# Mutating a nanobody against flagellar FliJ

The target is FliJ from Ascidiaceihabitans, a protein of the bacterial flagellar export machinery. The sequence used here may cover only one domain.

Target sequence: MKNLEDLNALTQMKYQKEQQVLQVFLKREEKLRDDLAELRQQEEDGRSLGFDDANASKALGSDVLWAKWLSKARNALNYELAQVMVQKEAHLQRVRQAYGKVLVSDTLSASHKAQISSKRQKRNLENVLEHFKFRQI

Starting nanobody: EVQLVESGGGLVQAGGSLRLSCAASGSDFSRRNSRWYRQAPGKQRELVASILFFGFPDYVDSVKGRFTISRDNAENTLYLQMNSLKPEDTAVYYCWDRSSRSGGPDYWGQGTQVTVSS

Backbone model:
């Protein structure tokens, strides 16, 4: 009886811990995706502005070098995002497993409590009937 | 508007070091792409180093390993640490800034002279 309550508490704690870890990776993923979207916009803007910009035309080869540097940055962000997504998937699976154990533990606790309650109701009814029997006089 | 002011230039012997600063006013420097350019006498202005809005520095090959670009968001200041200076590094150095948001204008500083004697 006490072991079922301890198991339920442990499964709840594990589930909460795994959720906290997953949130770290979800937040990092969102940041990386935001940075990648901003970088993509800069690459598009560079194509529309670079040739006609008087300051850009004064720097020999700068538009080509800059595009190369942006591509390197994009690849670095994509690499980190891929690593974060692998971690997110692994921790999502851990969250699912932990939740599954919570559901099993909750079911076992509920069934045990219902069995105790049913036995108590039956005893109480027997006691009431016995008590009524002696009151006839 | 953004205004950029360079400082830290001067005369130094070959092998020496200088740290250039570029103070920005008028907007948040932390969300901007920043660059250092230089222009030697009789030559066209050339890109030296860049740092993007999320970090990620990069350099032209001739200064790689000797120069370091960095940014202090609290002071809204861009830096170029120049070590192992060579006479070939002699130039007017300019900072450049552009918003990471699309459509923003380019901003240029007035330049600071760096002279490296042999």
């Amino acid at each position: 009886m006490k072991n079922l309550e301890d198991l339920n508490a442990l499964t709840q704690m594990k589930y909460q811990k795994e959720q906290q870890v997953l949130q770290v990776f979800l937040k990092r993923e969102e940041k990386l995706r935001d940075d990648l979207a901003e970088l993509r916009q800069q690459e598009e803007d560079g194509r529309s502005l670079g040739f006609d910009d008087a300051n850009a035309s004064k720097a020999l080869g700068s538009d080509v070098l800059w595009a190369k540097w942006l591509s390197k940055a994009r690849n670095a962000l994509n690499y980190e995002l891929a690593q974060v997504m692998v971690q997110k998937e692994a921790h999502l699976q851990r969250v699912r497993q932990a939740y599954g154990k919570v559901l099993v533990s909750d079911t076992l606790s509920a069934s045990h409590k219902a069995q105790i309650s049913s036995k108590r109701q039956k005893r109480n009814l027997e006691n009431v009937l016995e008590h009524f029997k002696f009151r006839q006089i | 508007e953004v205004q950029l002011v360079e400082s830290g230039g001067g005369l130094v012997q070959a092998g020496g070091s200088l740290r250039l600063s570029c103070a920005a006013s008028g907007s948040d420097f932390s969300r901007r792409n920043s660059r250092w350019y230089r222009q030697a006498p009789g030559k066209q202005r050339e890109l030296v180093a860049s740092i993007l809005f999320f970090g990620f520095p990069d350099y032209v090959d001739s200064v790689k390993g000797r120069f370091t670009i960095s940014r202090d968001n609290a002071e809204n200041t861009l830096y170029l640490q120049m070590n192992s200076l060579k006479p070939e590094d002699t130039a007017v150095y300019y900072c450049w800034d552009r918003s990471s948001r699309s459509g923003g204008p380019d901003y240029w500083g007035q330049g600071t002279q760096v002279t490296v004697s042999s």

The site spans two helical stretches of the target and a loop between them. One stretch carries Asp35, Glu38, Leu39 and Gln42, while the other presents Trp66, Trp69, Leu70, Lys72, Ala73, Ala76 and Leu77. The loop includes Arg47, Ser48, Leu49 and Phe51.

The binder is a 118-residue nanobody, and both chains are numbered sequentially, without an antibody numbering scheme. Each trial mutates the working design, the best one so far, and is compared with it. All structures and binding effects here come from computation, and none has been measured.

## 1. F56W

F56W leaves computed binding about the same. The binder's Phe56, in CDR2, rests against target Lys72, Ala73 and Ala76. Tryptophan keeps the alanine contacts but loses the lysine. The small alanines probably leave a surface that either flat ring can cover. The starting nanobody remains the working design.

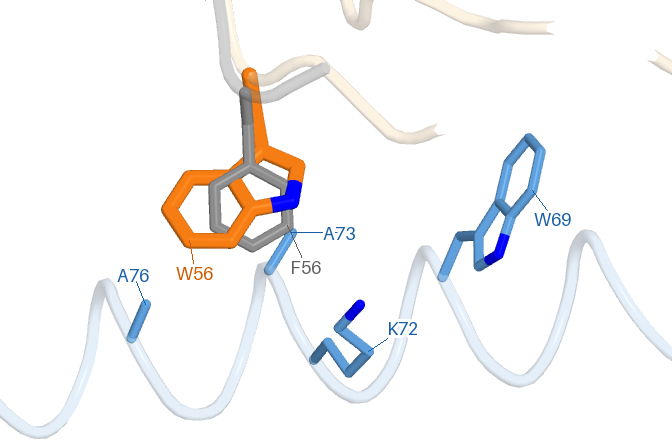
F56W near target Trp69, Lys72, Ala73 and Ala76, with the old side chain in gray, the new one in orange and target residues in blue. Each close-up shows one of several predicted models, with close polar atoms joined by dashes; the text goes by what most predictions agree on, which may be fewer bonds.

## 2. F54M/Y59P

This pair of CDR2 mutations underperforms in silico. The binder's Phe54 touches target Leu77, and methionine reaches Asp35 and Leu39 as well. Binder Tyr59 only grazes target Trp69, and proline there makes no lasting contact.

The pose shifts, bringing binder Leu52 and Phe56 onto target Trp69 but separating binder Arg35 and Leu47 from target Trp66, Leu65 and Trp69. Proline may distort the backbone, though either mutation could be responsible. Neither is kept.

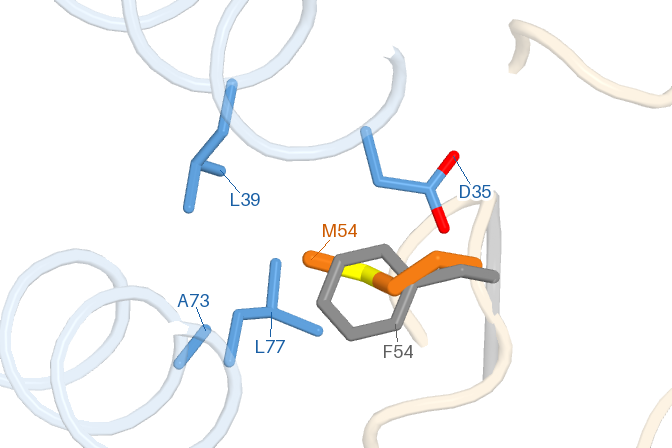
F54M beside target Asp35, Leu39, Ala73 and Leu77.

## 3. S100T

Computed binding holds roughly steady with S100T. In CDR3, the binder's Ser100 hydrogen-bonds to target Glu38 and, through a backbone bond, to Gln42. Threonine simply leans against Glu38. Binder Arg31 also loses its salt bridge to Glu38, and binder Leu47 leaves target Leu65. The contacts don't explain why these losses cost so little. Serine stays.

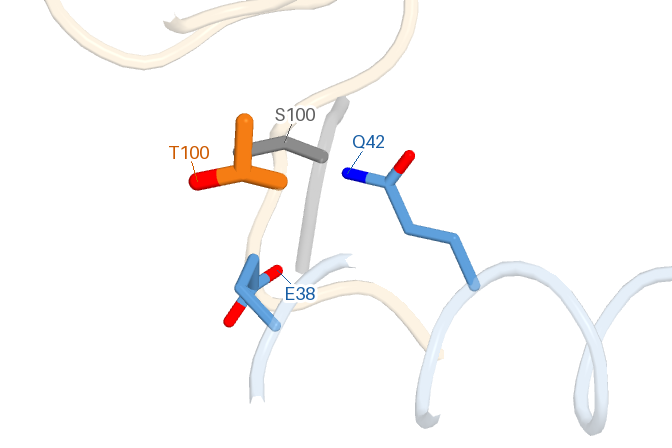
S100T next to target Glu38 and Gln42.

## 4. F54Y/D58G

With F54Y/D58G, computed binding goes down sharply, and the model cannot place the binder reliably. Tyrosine adds a hydroxyl to the CDR2 ring that met target Leu77. Glycine removes the binder's Asp58 side chain, which lay against target Trp69 and formed a salt bridge with Lys72. Losing that charge pair is a plausible cause, but the effects cannot be separated. Both mutations are dropped.

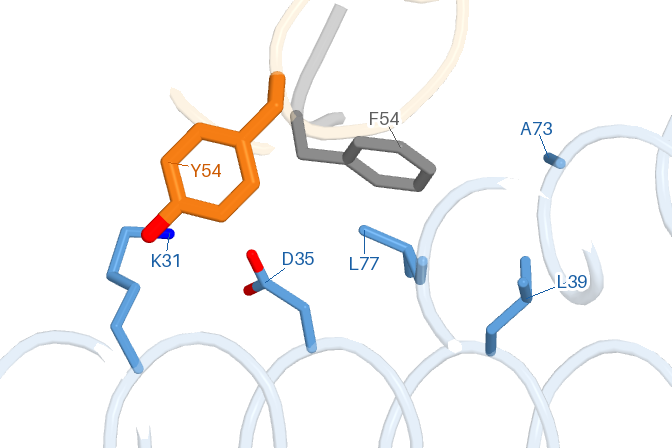
F54Y, laid onto the earlier design's pose, near target Lys31, Asp35, Leu39, Ala73 and Leu77.

## 5. S34R/F56G

S34R/F56G underperforms badly in silico and yields no dependable pose. The binder's Ser34, in CDR1, has no stable target contact, so a bulky arginine there might disturb the nanobody itself. Glycine at binder position 56 removes the ring covering target Lys72, Ala73 and Ala76. Either could do the damage, and the working design is unchanged.

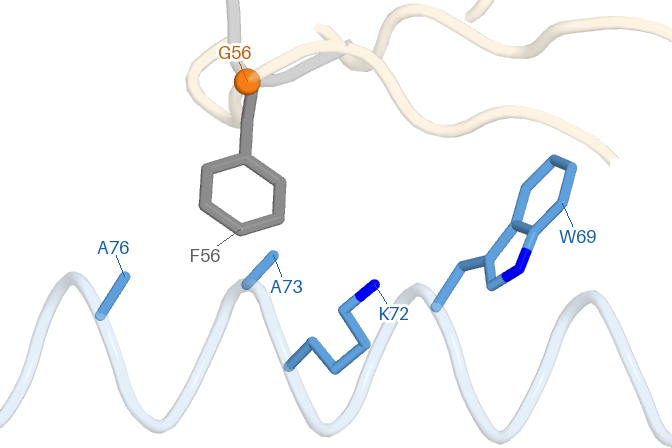
F56G, overlaid on the earlier design's pose, with target Trp69, Lys72, Ala73 and Ala76.

## 6. D58E/W96I

D58E/W96I outperforms the working design in silico. Glutamate at binder position 58 keeps aspartate's contact with target Trp69 and its salt bridge to Lys72. It also lies along that lysine, probably helped by its extra methylene. At binder position 96, in CDR3, neither tryptophan nor isoleucine makes lasting target contact.

Elsewhere, the binder's framework Leu47 gains contact with target Trp66 and a backbone hydrogen bond to Ser62. Binder Arg31 gains a backbone hydrogen bond to target Gln42 as Ser100 loses one. Neither mutation can be credited alone, and both enter the working design.

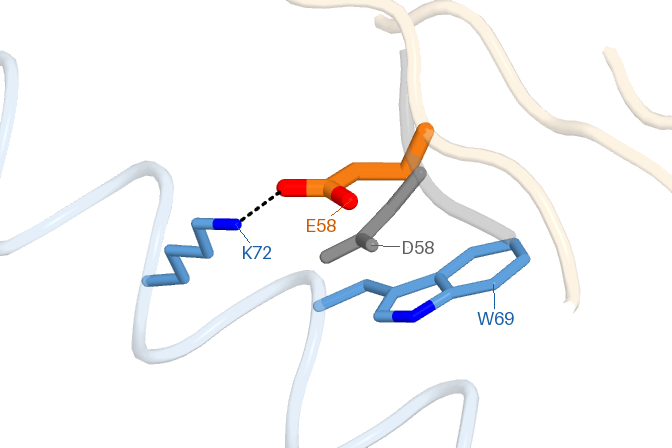
D58E beside target Trp69 and Lys72.

## 7. F53V/S100I

Computed binding goes down steeply with F53V/S100I. The binder's Phe53, in CDR2, spreads across target Asp35, Glu38, Leu39 and Gln42, whereas valine holds none of them. Isoleucine at binder position 100 still touches target Gln42 but cannot make serine's hydrogen bond to Glu38. Binder Phe56 also trades target Lys72 for Leu77.

Threonine lost the same Glu38 bond at little cost, which makes the missing ring the likelier cause, although this pair cannot prove it. Both mutations are discarded.

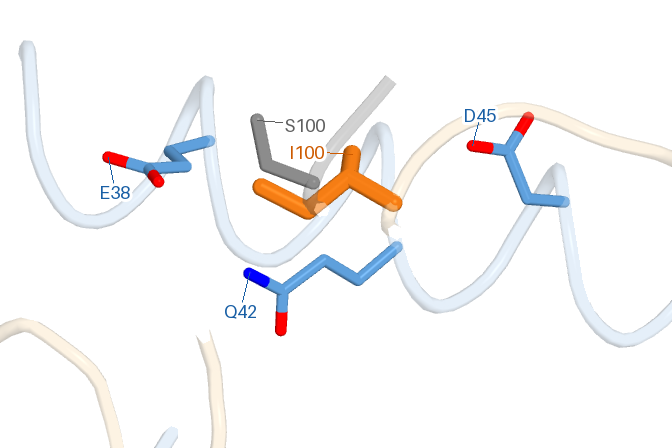
S100I near target Glu38, Gln42 and Asp45.

## 8. L52P/F56V

The L52P/F56V variant underperforms by a wide margin in silico, with no trustworthy placement on the target. The binder's Leu52 normally sits against target Trp66 and Leu70, and Phe56 covers Lys72, Ala73 and Ala76. Both replacements offer less hydrophobic surface, and proline may also reshape CDR2. Their shares of the loss are unknown, and neither carries forward.

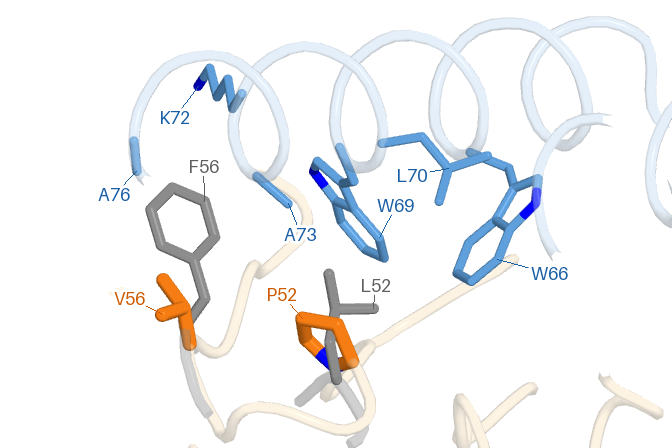
L52P and F56V with target Trp66, Trp69, Leu70, Lys72, Ala73 and Ala76.

## 9. S50T

S50T makes computed binding go down. The binder's Ser50, in CDR2, tucks against target Trp66 and Trp69, while threonine touches only Trp69. Binder Leu47 loses target Ser62 and Leu65, and binder Arg31 loses its backbone bond to Gln42. The space beside the tryptophans seems too tight for an added methyl group, so serine is retained.

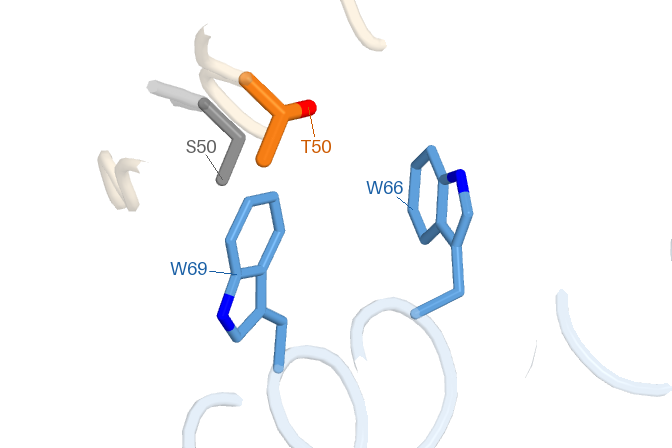
S50T beside target Trp66 and Trp69.

## 10. F56P

On its own, F56P underperforms severely in silico. No reliable pose emerges once proline replaces the binder ring that covered target Lys72, Ala73 and Ala76. Proline both shrinks the side chain and constrains the backbone. Since tryptophan is tolerated and the variants carrying glycine, valine or proline all fare poorly, this position probably needs a broad aromatic face. Phe56 stays.

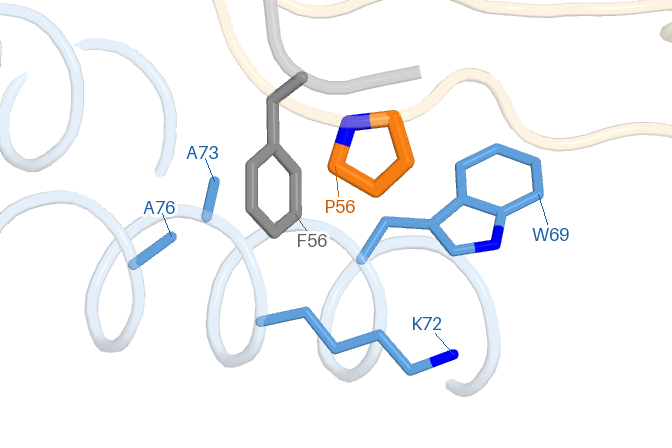
F56P near target Trp69, Lys72, Ala73 and Ala76.

## 11. E58F

For E58F, computed binding goes down a long way, and the binder's position becomes uncertain. Its Glu58 lies against target Trp69 and Lys72 and pairs with the lysine's charge. Phenylalanine could in principle stack on a tryptophan, but it cannot form that salt bridge and may be too bulky. The working design keeps glutamate.

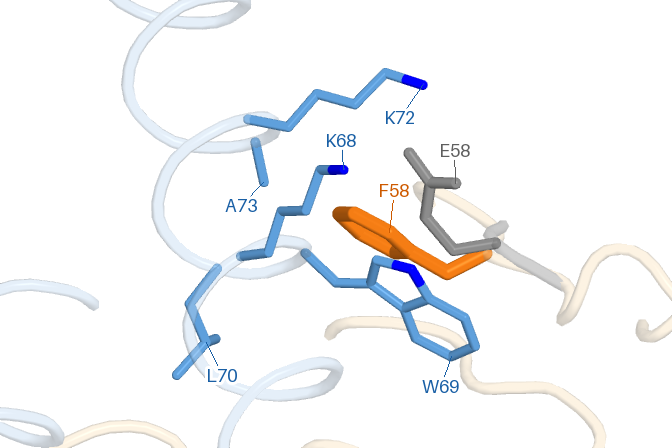
E58F, laid onto the earlier design's pose, among target Lys68, Trp69, Leu70, Lys72 and Ala73.

## 12. R35I

In silico, R35I outperforms the working design. The binder's Arg35, in CDR1, touches target Trp66, and isoleucine keeps that contact with a compact, uncharged side chain.

New contacts appear along the target loop. Binder Arg45 meets target Phe51, binder Leu47 meets Leu49, and binder Arg98 hydrogen-bonds to the backbone of target Arg47. In exchange, binder Arg31 and Ser100 give up contacts with target Gln42, and Leu47 loses its bond to Ser62. Removing a long, charged residue may let the loop settle closer. R35I joins the working design.

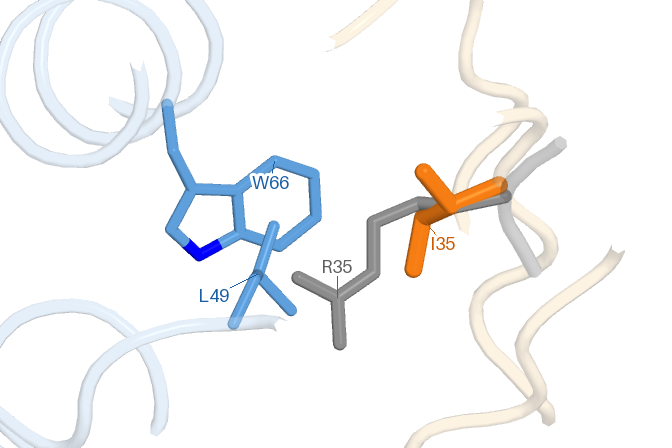
R35I next to target Leu49 and Trp66.

## 13. E58R

Computed binding goes down heavily with E58R, leaving no credible pose. The binder's Glu58 formed a salt bridge with target Lys72, and arginine would put a positive charge there instead, probably repelling the lysine. This fits the poor results of the phenylalanine and glycine variants, which also lack the acid. Glu58 is kept.

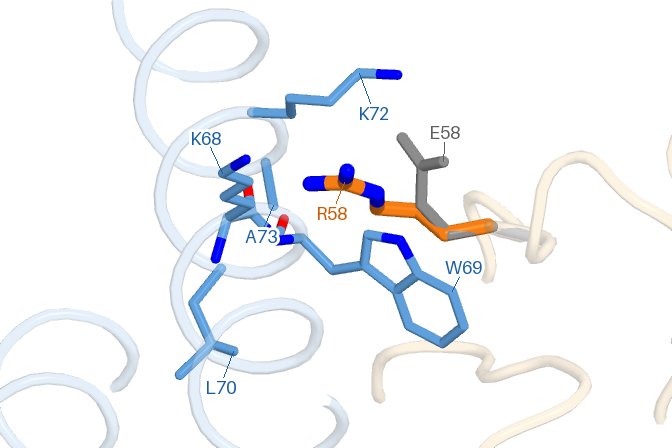
E58R, overlaid on the earlier design's pose, among target Lys68, Trp69, Leu70, Lys72 and Ala73.

## 14. L52Y

L52Y greatly underperforms in silico. The binder's Leu52 contacts target Trp66 and Leu70, whereas tyrosine keeps Leu70, leaves Trp66 and reaches Leu39 and Ala73. The pose shifts. Binder Ser100 and Ser102 pick up target Gln42 and Asp45, but the loop contacts gained with R35I disappear. Tyrosine is probably the wrong size or shape for this spot, so leucine remains.

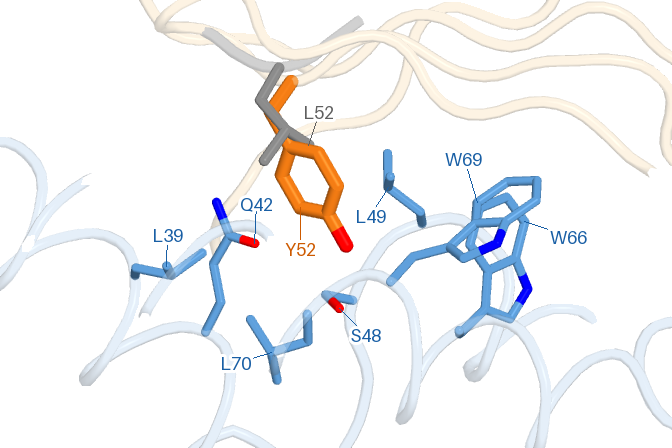
L52Y among target Leu39, Gln42, Ser48, Leu49, Trp66, Trp69 and Leu70.

## 15. F53L

With F53L, computed binding goes down markedly. The binder's Phe53 now spans target Asp35, Glu38 and Leu39, and leucine reaches only Glu38. As in the valine variant, binder Phe56 swaps target Lys72 for Leu77. This single mutation suggests that hydrophobicity is not enough here and that the ring's breadth matters. Phe53 is retained.

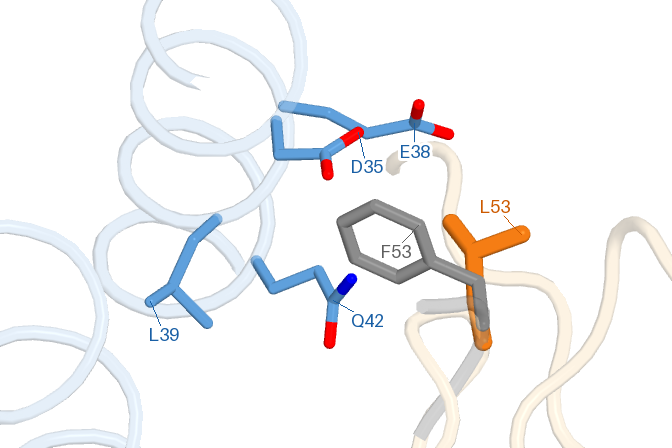
F53L beside target Asp35, Glu38, Leu39 and Gln42.

## What FliJ wants from a binder

The best design overall carries R35I/D58E/W96I. It far outperforms the starting nanobody in silico, though its predicted interface is only moderately confident.

Final nanobody: EVQLVESGGGLVQAGGSLRLSCAASGSDFSRRNSIWYRQAPGKQRELVASILFFGFPEYVDSVKGRFTISRDNAENTLYLQMNSLKPEDTAVYYCIDRSSRSGGPDYWGQGTQVTVSS

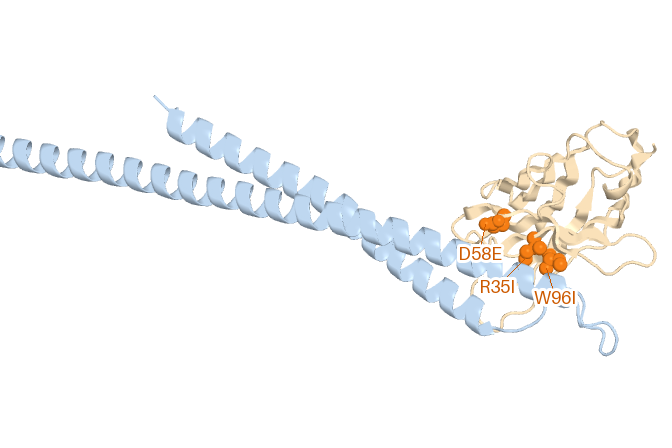
The whole final complex, with the target in pale blue, the binder in pale orange and side chains that differ from the start as orange spheres.

The predictions favor an interface carried by the binder's CDR2. Position 53 prefers phenylalanine across target Asp35, Glu38 and Leu39. Position 56 takes phenylalanine or tryptophan over target Ala73 and Ala76, and position 58 wants an acid facing Lys72. Around the target's tryptophans, the preferred binder residues are a small serine at 50, leucine at 52 and isoleucine rather than arginine at 35.

Binder Leu47 and Phe54 add hydrophobic contact, though neither was tested alone. In the final model, CDR3 holds the target loop, with binder Asp106 forming a salt bridge to target Arg47. Binder position 100 accepts serine or threonine.

The predictions argue against smaller aliphatic residues at binder position 53, proline at 56, extra bulk at 50 or 52, and an aromatic or positive side chain at 58.